Mutating a nanobody against a DUF2288 protein

The target is a DUF2288 domain-containing protein from Porticoccaceae bacterium: MDDLRDHLNLETGKISWRELQKHYAAGNVMAVCKGADLIEIAIAFHEDKRSRVESWLSDKTLFEIDDQLALKLHETDAEHWAVVIPPFVLVQET

The starting nanobody, numbered sequentially along the chain, is: EVQLQASGGGLVQAGGSLRLSCAASRSISMFLTMGWYRQAPGKQRELVASIFLRGSTDYPDSVKGRFAISRDNAENTVYLQMNSLKPEDTAVYYCNTLNSRLREFWGQGTQVTVSS

Computed backbone of the complex, before any changes:
């Protein structure tokens, strides 16, 4: 599956919170903590790997941006790496 | 949090079909799992269909091939298409969802009655 990983790396781009904000407001954003492999998680989303996704949510590697964090990110206009796995946008702070 | 409203139940003859709807009060794109359960009088609630993030589904053998779950993220609604209904499918049907924080939310039930 190296082709999928390469494709998702190429589709990963930088986005500021200003640009990310509308995707967040639509409820489509999932965040990945620093140090985790964003592309590995994107692959698991693409392949609908339920147990892997639930494990990352359980240990908070993968998480929902709540309103408190969103306000902070808005104030700093924080930059993220982003990859789209419809309907989701997966993001990780740079 | 989220409120779920199940509808579409009713009385139907054996061999017939029904489509249940579960409308969510907020966007369902952030829910990991949406599901349908049923409970007949004196029995425990049992899973009848679930759907995960990108559309993979799971069904128990008792309904496999007869029931189909689907989701419409734009309408914030999950559907259960029930075909080839049998009297033993008579139950109150509930929808539920698991969110990204692994918390479950349940809708009110809708009665399905299948006459012989």

All structures and binding outcomes here are computed predictions, not experimental measurements.

The first candidate is L102N, and with it the binder is predicted to bind more loosely than the starting design, our initial reference. The CDR3 leucine rests against S58 on a target helix. The variant cannot be placed reliably, so we can only infer that a polar amide is a poor substitute for that nonpolar contact.

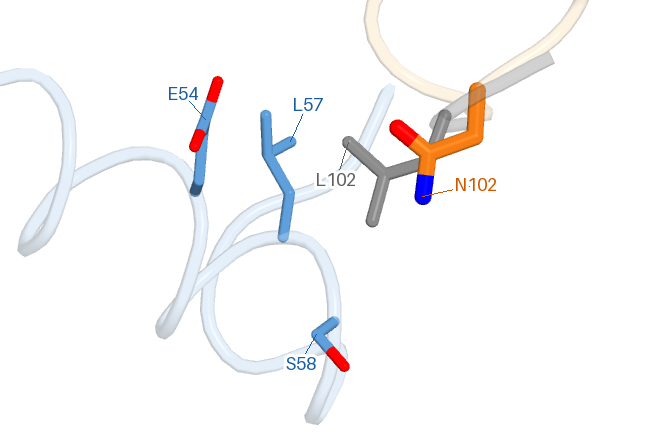
L102N beside target E54, L57 and S58, with the old side chain gray, the new one orange and target residues blue. Only one of the repeated predictions is pictured each time, with dashes for its possible hydrogen bonds; a bond that most other predictions lack is treated as absent in the text.

S50T/F52W/L53Y is a weaker predicted binder than the reference. In CDR2, S50 grazes target R50, F52 lies against target D48, R50 and V53, and L53 sits among target F45, V53 and F88. All the replacements are larger and may crowd this patch, but the variant's pose is uncertain and no single mutation can be blamed.

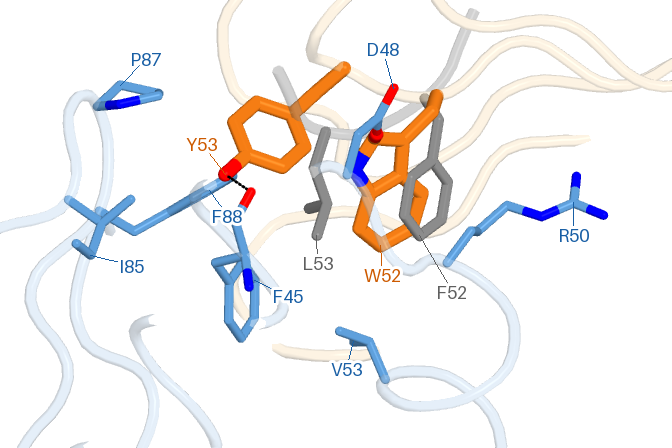
L53Y and F52W near target F45, D48, R50, V53 and F88.

With F52G/L102D, modeling suggests that the binder loses affinity. Glycine removes the ring that covers target D48, R50 and V53, while aspartate puts a charge where leucine meets target S58. Either could be costly, and no dependable pose emerges to distinguish them.

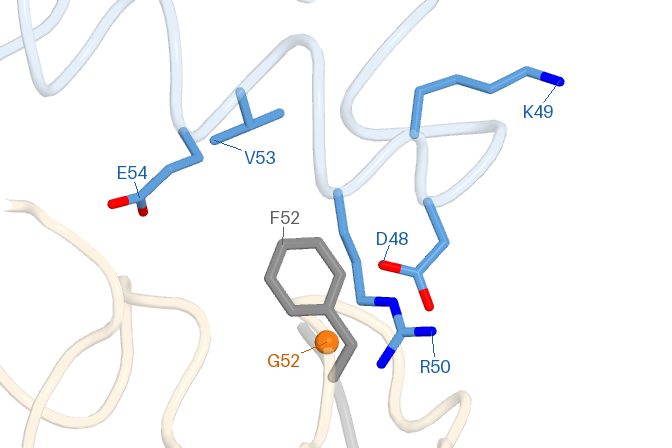
F52G beside target D48, R50 and V53.

I28V/D58E/R103Q yields a binder expected to grip the target far more firmly, and it becomes the reference. None of the original residues makes a steady contact. Now V28 in CDR1 brushes target G27, Q103 in CDR3 still has no steady partner, and E58 in CDR2 forms a salt bridge with target R50. Glutamate's extra methylene plausibly supplies the reach, though these mutations are not tested separately.

The surroundings adjust too. Binder S29 switches its hydrogen bond from target N28 to E64, binder M30 leaves target G27 and picks up F88, binder R54 gains a hydrogen bond to the backbone of target H46, and binder L53 loses contact with target V53.

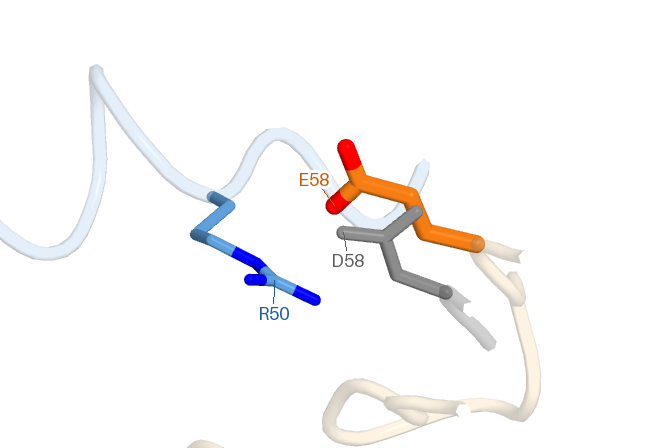
D58E beside target R50.

Once F52Y/S100H is introduced, predicted binding is much looser. F52 lies on target D48, R50 and V53, and S100 in CDR3 fits against target M30 and E64, hydrogen bonding to the latter. The added hydroxyl or the bulkier imidazole might disturb these sites, but the modeled complex is too uncertain to say which.

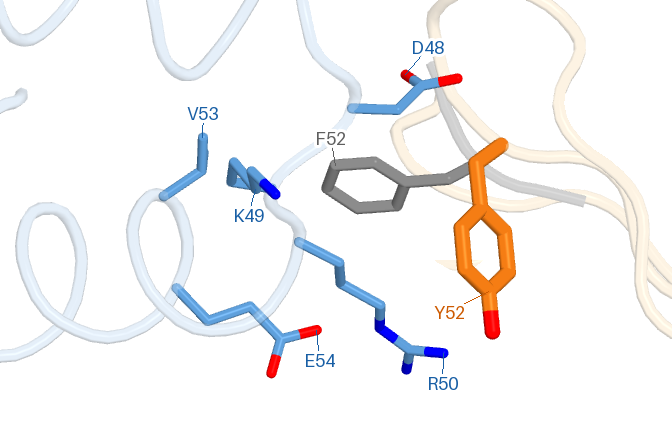
F52Y near target D48, R50 and V53.

As a variant of the reference, G55Y is a far weaker binder in the prediction. Tyrosine keeps this CDR2 position's backbone hydrogen bond to target D48. Its neighbors suffer, however: L53 and S56 each lose a hydrogen bond to D48, and R54 comes away from target H46. Glycine probably permits a turn geometry that tyrosine distorts.

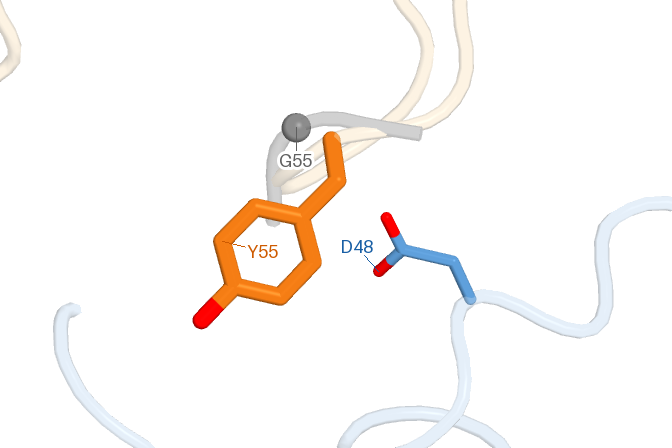
G55Y beside target D48.

Modeling suggests that L32R costs the binder a great deal of affinity. This CDR1 leucine makes a hydrophobic contact with target L57, and the arginine variant finds no convincing pose. Partly burying a charge against that leucine is the likely penalty.

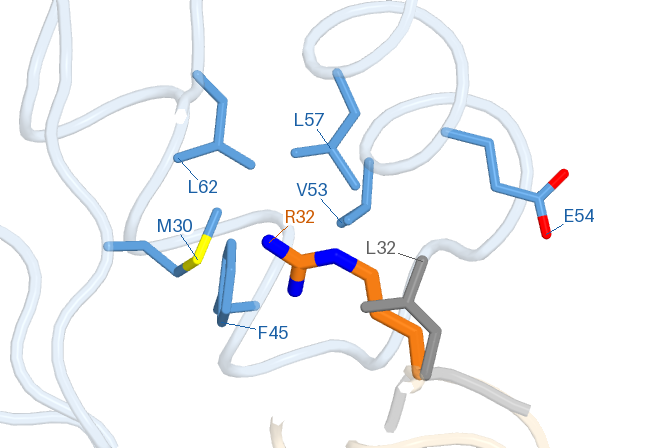
L32R, laid onto the reference pose, near target M30, V53, E54 and L57.

S50W/L98R/S100R gives a binder predicted to hold about as firmly as the reference, which stays in place. W50 leans on target R50 where serine made a hydrogen bond. In CDR3, L98 only skims target E54, whereas R98 forms a salt bridge with it but also approaches the like charge of target R50. R100 gives up serine's hydrogen bond to target E64, keeps lying against target M30 and E64, and reaches F88 and the G27 backbone.

Elsewhere, binder L32 gains contact with target E54, binder S29 loses its bond to E64, and binder M30 leaves target N28 and M30. Gains and losses appear to cancel.

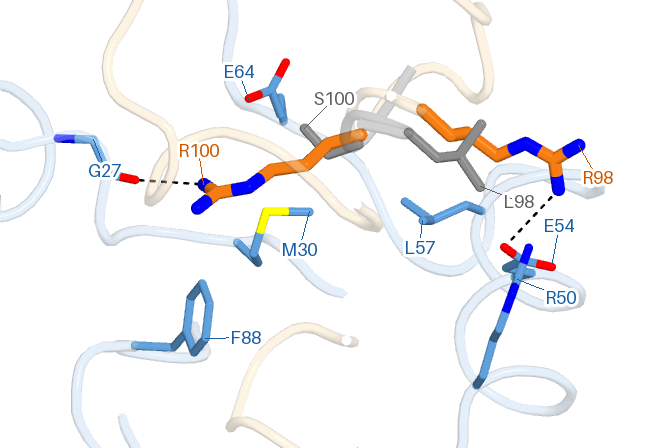
S100R and L98R among target G27, M30, R50, E54, E64 and F88.

With S50L in place, the binder is expected to bind much more loosely. Leucine cannot reproduce serine's hydrogen bond to target R50, and no reliable pose results. Size alone is an unlikely explanation, since tryptophan was accommodated alongside other mutations. Perhaps the guanidinium group accepts a hydroxyl or an aromatic face more readily than an aliphatic branch.

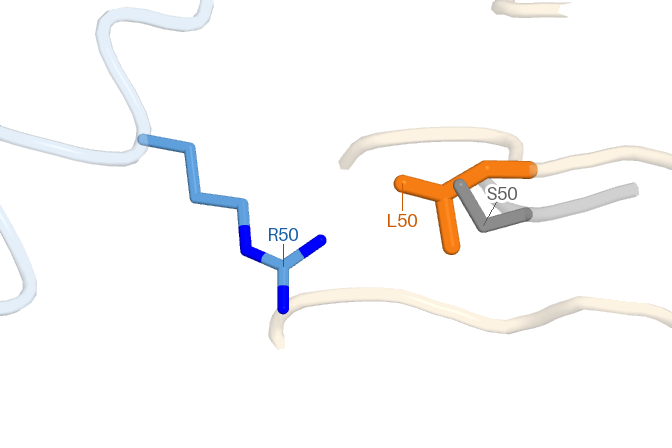
S50L beside target R50.

S29Y/S50I/R54K is a far weaker predicted binder than the reference, with no trustworthy placement on the target. It removes the serines that hydrogen bond to target E64 and R50. It also replaces R54 in CDR2, which lies along target H46, D48 and I85 and bonds to the backbones of H46 and P86. Isoleucine may share leucine's difficulty at position 50, but the effects cannot be separated.

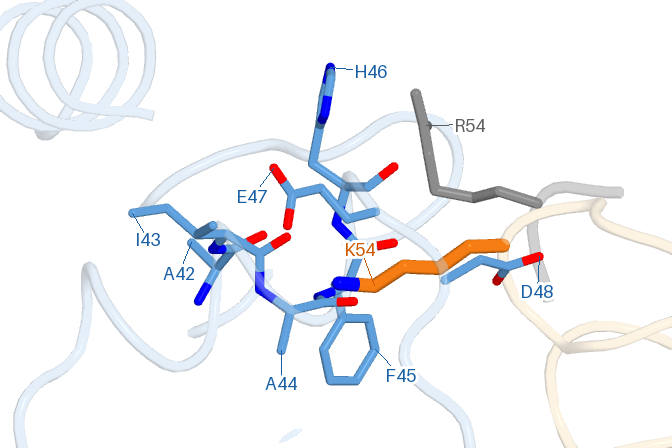
R54K, laid onto the reference pose, near target F45, H46 and D48.

Upon V28H/E58Y/R101H, the modeled affinity falls. H28 brushes target E64 where valine brushed G27. Y58 has no steady partner, so the salt bridge to target R50 is gone, and H101 in CDR3 only grazes target E64, with which arginine formed a salt bridge. Binder S29 also loses its bond to E64, although the backbone of binder M30 gains one. The lost charge pairs are the likeliest cause.

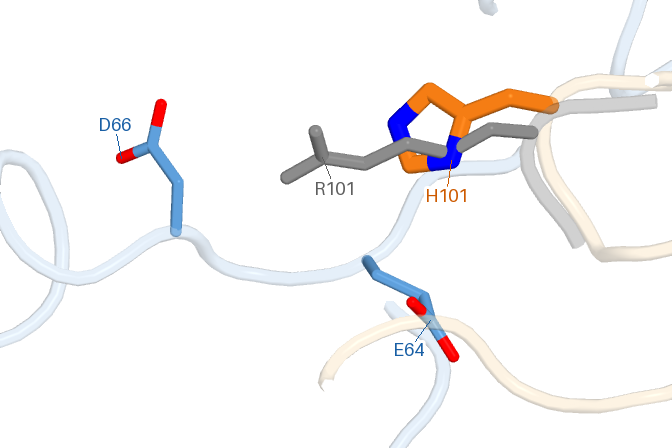
R101H near target E64 and D66.

M30E yields a binder computed to grip far less firmly. The binder's CDR1 methionine nestles against target N28, M30 and F88, a largely nonpolar site. The variant has no well-defined pose, presumably because a carboxylate would shed water there without finding a compensating charge.

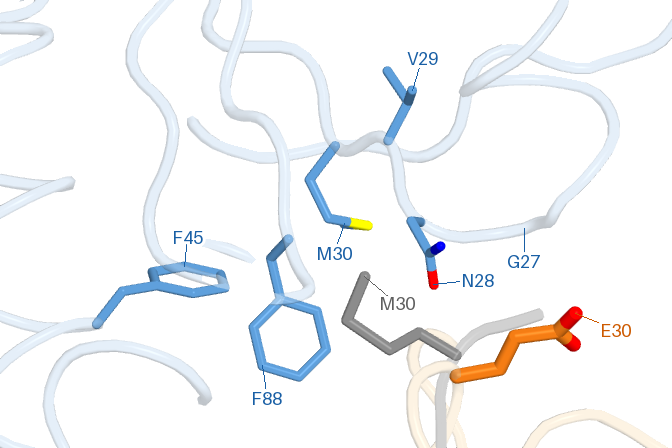
M30E, laid onto the reference pose, among target N28, V29, M30, F45 and F88.

Once R54H/S56N/L102V is made, the binder is predicted to bind much more loosely. H54 hydrogen bonds to target D48 and the backbones of F45 and P86, but lacks arginine's contacts with H46 and I85. N56 stays on D48, bonding to its backbone where serine bonded to its side chain. The shorter V102 retains target L57 but no longer reaches S58.

Binder L53 also loses its backbone bond to D48, and binder M30 trades target N28 and M30 for P87, while binder L32 picks up target F88. Several small disruptions may add up here.

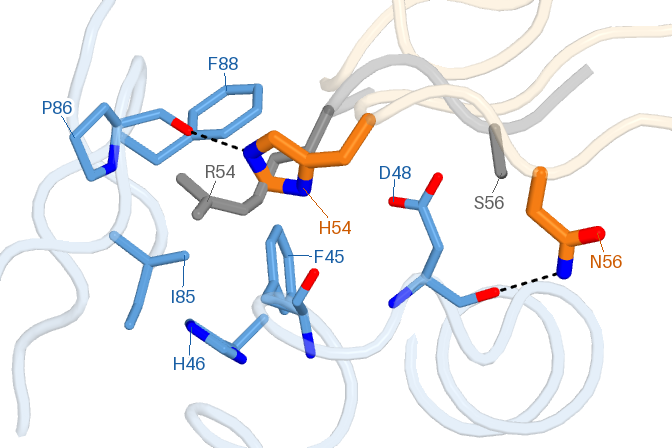
R54H and S56N near target F45, H46, D48, I85 and P86.

R54V is a stronger binder in the prediction and becomes the new reference. Valine gives up arginine's contacts with target H46, I85 and P86, but keeps the backbone hydrogen bond and packing with D48 and adds a nonpolar contact with F88. CDR1 also settles in: binder S27 forms a backbone-to-backbone hydrogen bond with target G27, binder V28 meets target Y24, and binder M30 meets target V29. The extra packing may outweigh the lost polar bonds.

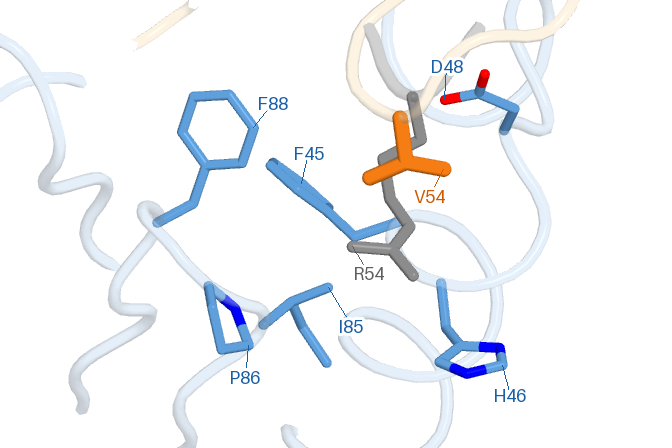
R54V near target H46, D48, I85, P86 and F88.

With F31L/V54R, modeling suggests that the binder gains affinity, and this candidate is carried forward. The restored arginine recovers its contacts with target H46, I85 and P86 and leaves F88. Neither phenylalanine nor leucine at CDR1 position 31 touches the target steadily. Yet this design differs from the reference before R54V only by F31L, so leucine accounts for the gain over that design. The contacts do not explain why, though an effect on loop shape is possible.

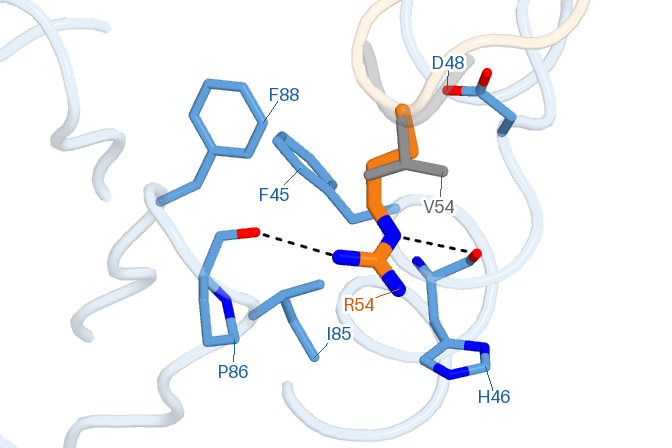
V54R near target H46, D48, I85, P86 and F88.

S29A gives a binder expected to hold less firmly than the reference. Without the hydroxyl, the hydrogen bond to target E64 shrinks to a glancing contact. Binder V28, M30 and R101 lose packing against target Y24, V29 and E64, respectively. A new backbone bond from binder M30 to E64 and added packing by binder S100 on target L57 and E64 apparently do not compensate.

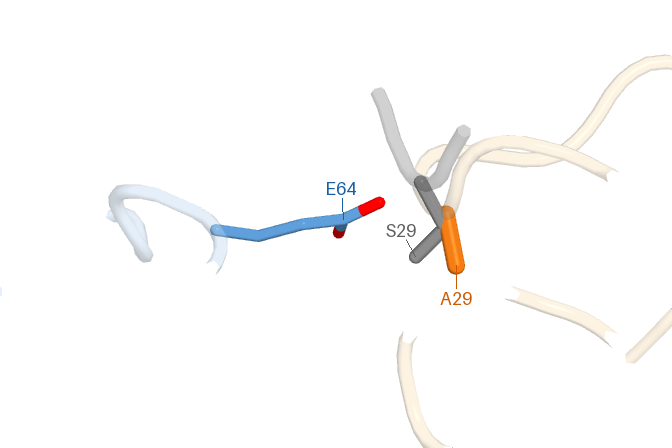
S29A beside target E64.

The best design overall carries I28V/F31L/D58E/R103Q, has a confidently modeled interface, and is predicted to bind far more strongly than the start: EVQLQASGGGLVQAGGSLRLSCAASRSVSMLLTMGWYRQAPGKQRELVASIFLRGSTEYPDSVKGRFAISRDNAENTVYLQMNSLKPEDTAVYYCNTLNSRLQEFWGQGTQVTVSS

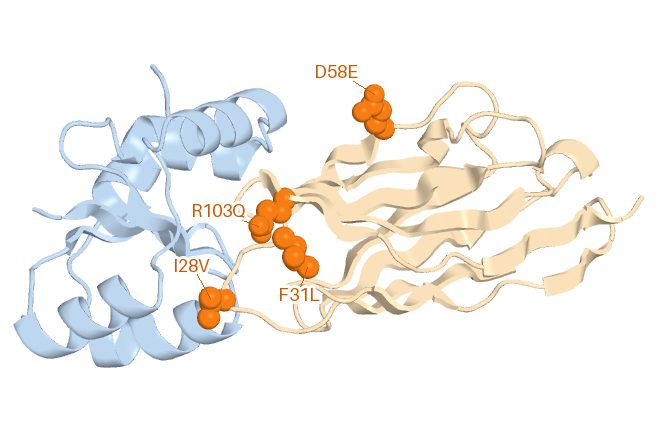
The final complex, with the target pale blue, the binder pale orange and side chains that differ from the start as orange spheres.

For this target, the predictions favor nonpolar side chains over its hydrophobic surface: binder M30 against target V29, M30, F45 and F88, L53 against F45 and F88, F52 against V53 and its neighbors, and L32 and L102 against L57. They also favor a CDR2 turn that wraps target D48 in hydrogen bonds, with glycine at binder position 55 and serine at 56. Position 54 accepts arginine or valine, which keep the same backbone bond while making different side-chain contacts.

The target's charges are best met by polar partners, with binder S50 and E58 facing R50, and binder S29, S100 and R101 facing E64. Leucine is preferred to phenylalanine at binder position 31, at least alongside R54. The predictions argue against charges at binder positions 30 and 32, tyrosine at 55, leucine at 50, asparagine at 102 and losing the hydroxyl at 29. Replacing F52 or giving up the salt bridges also looks unfavorable, though those changes were tested only in combination.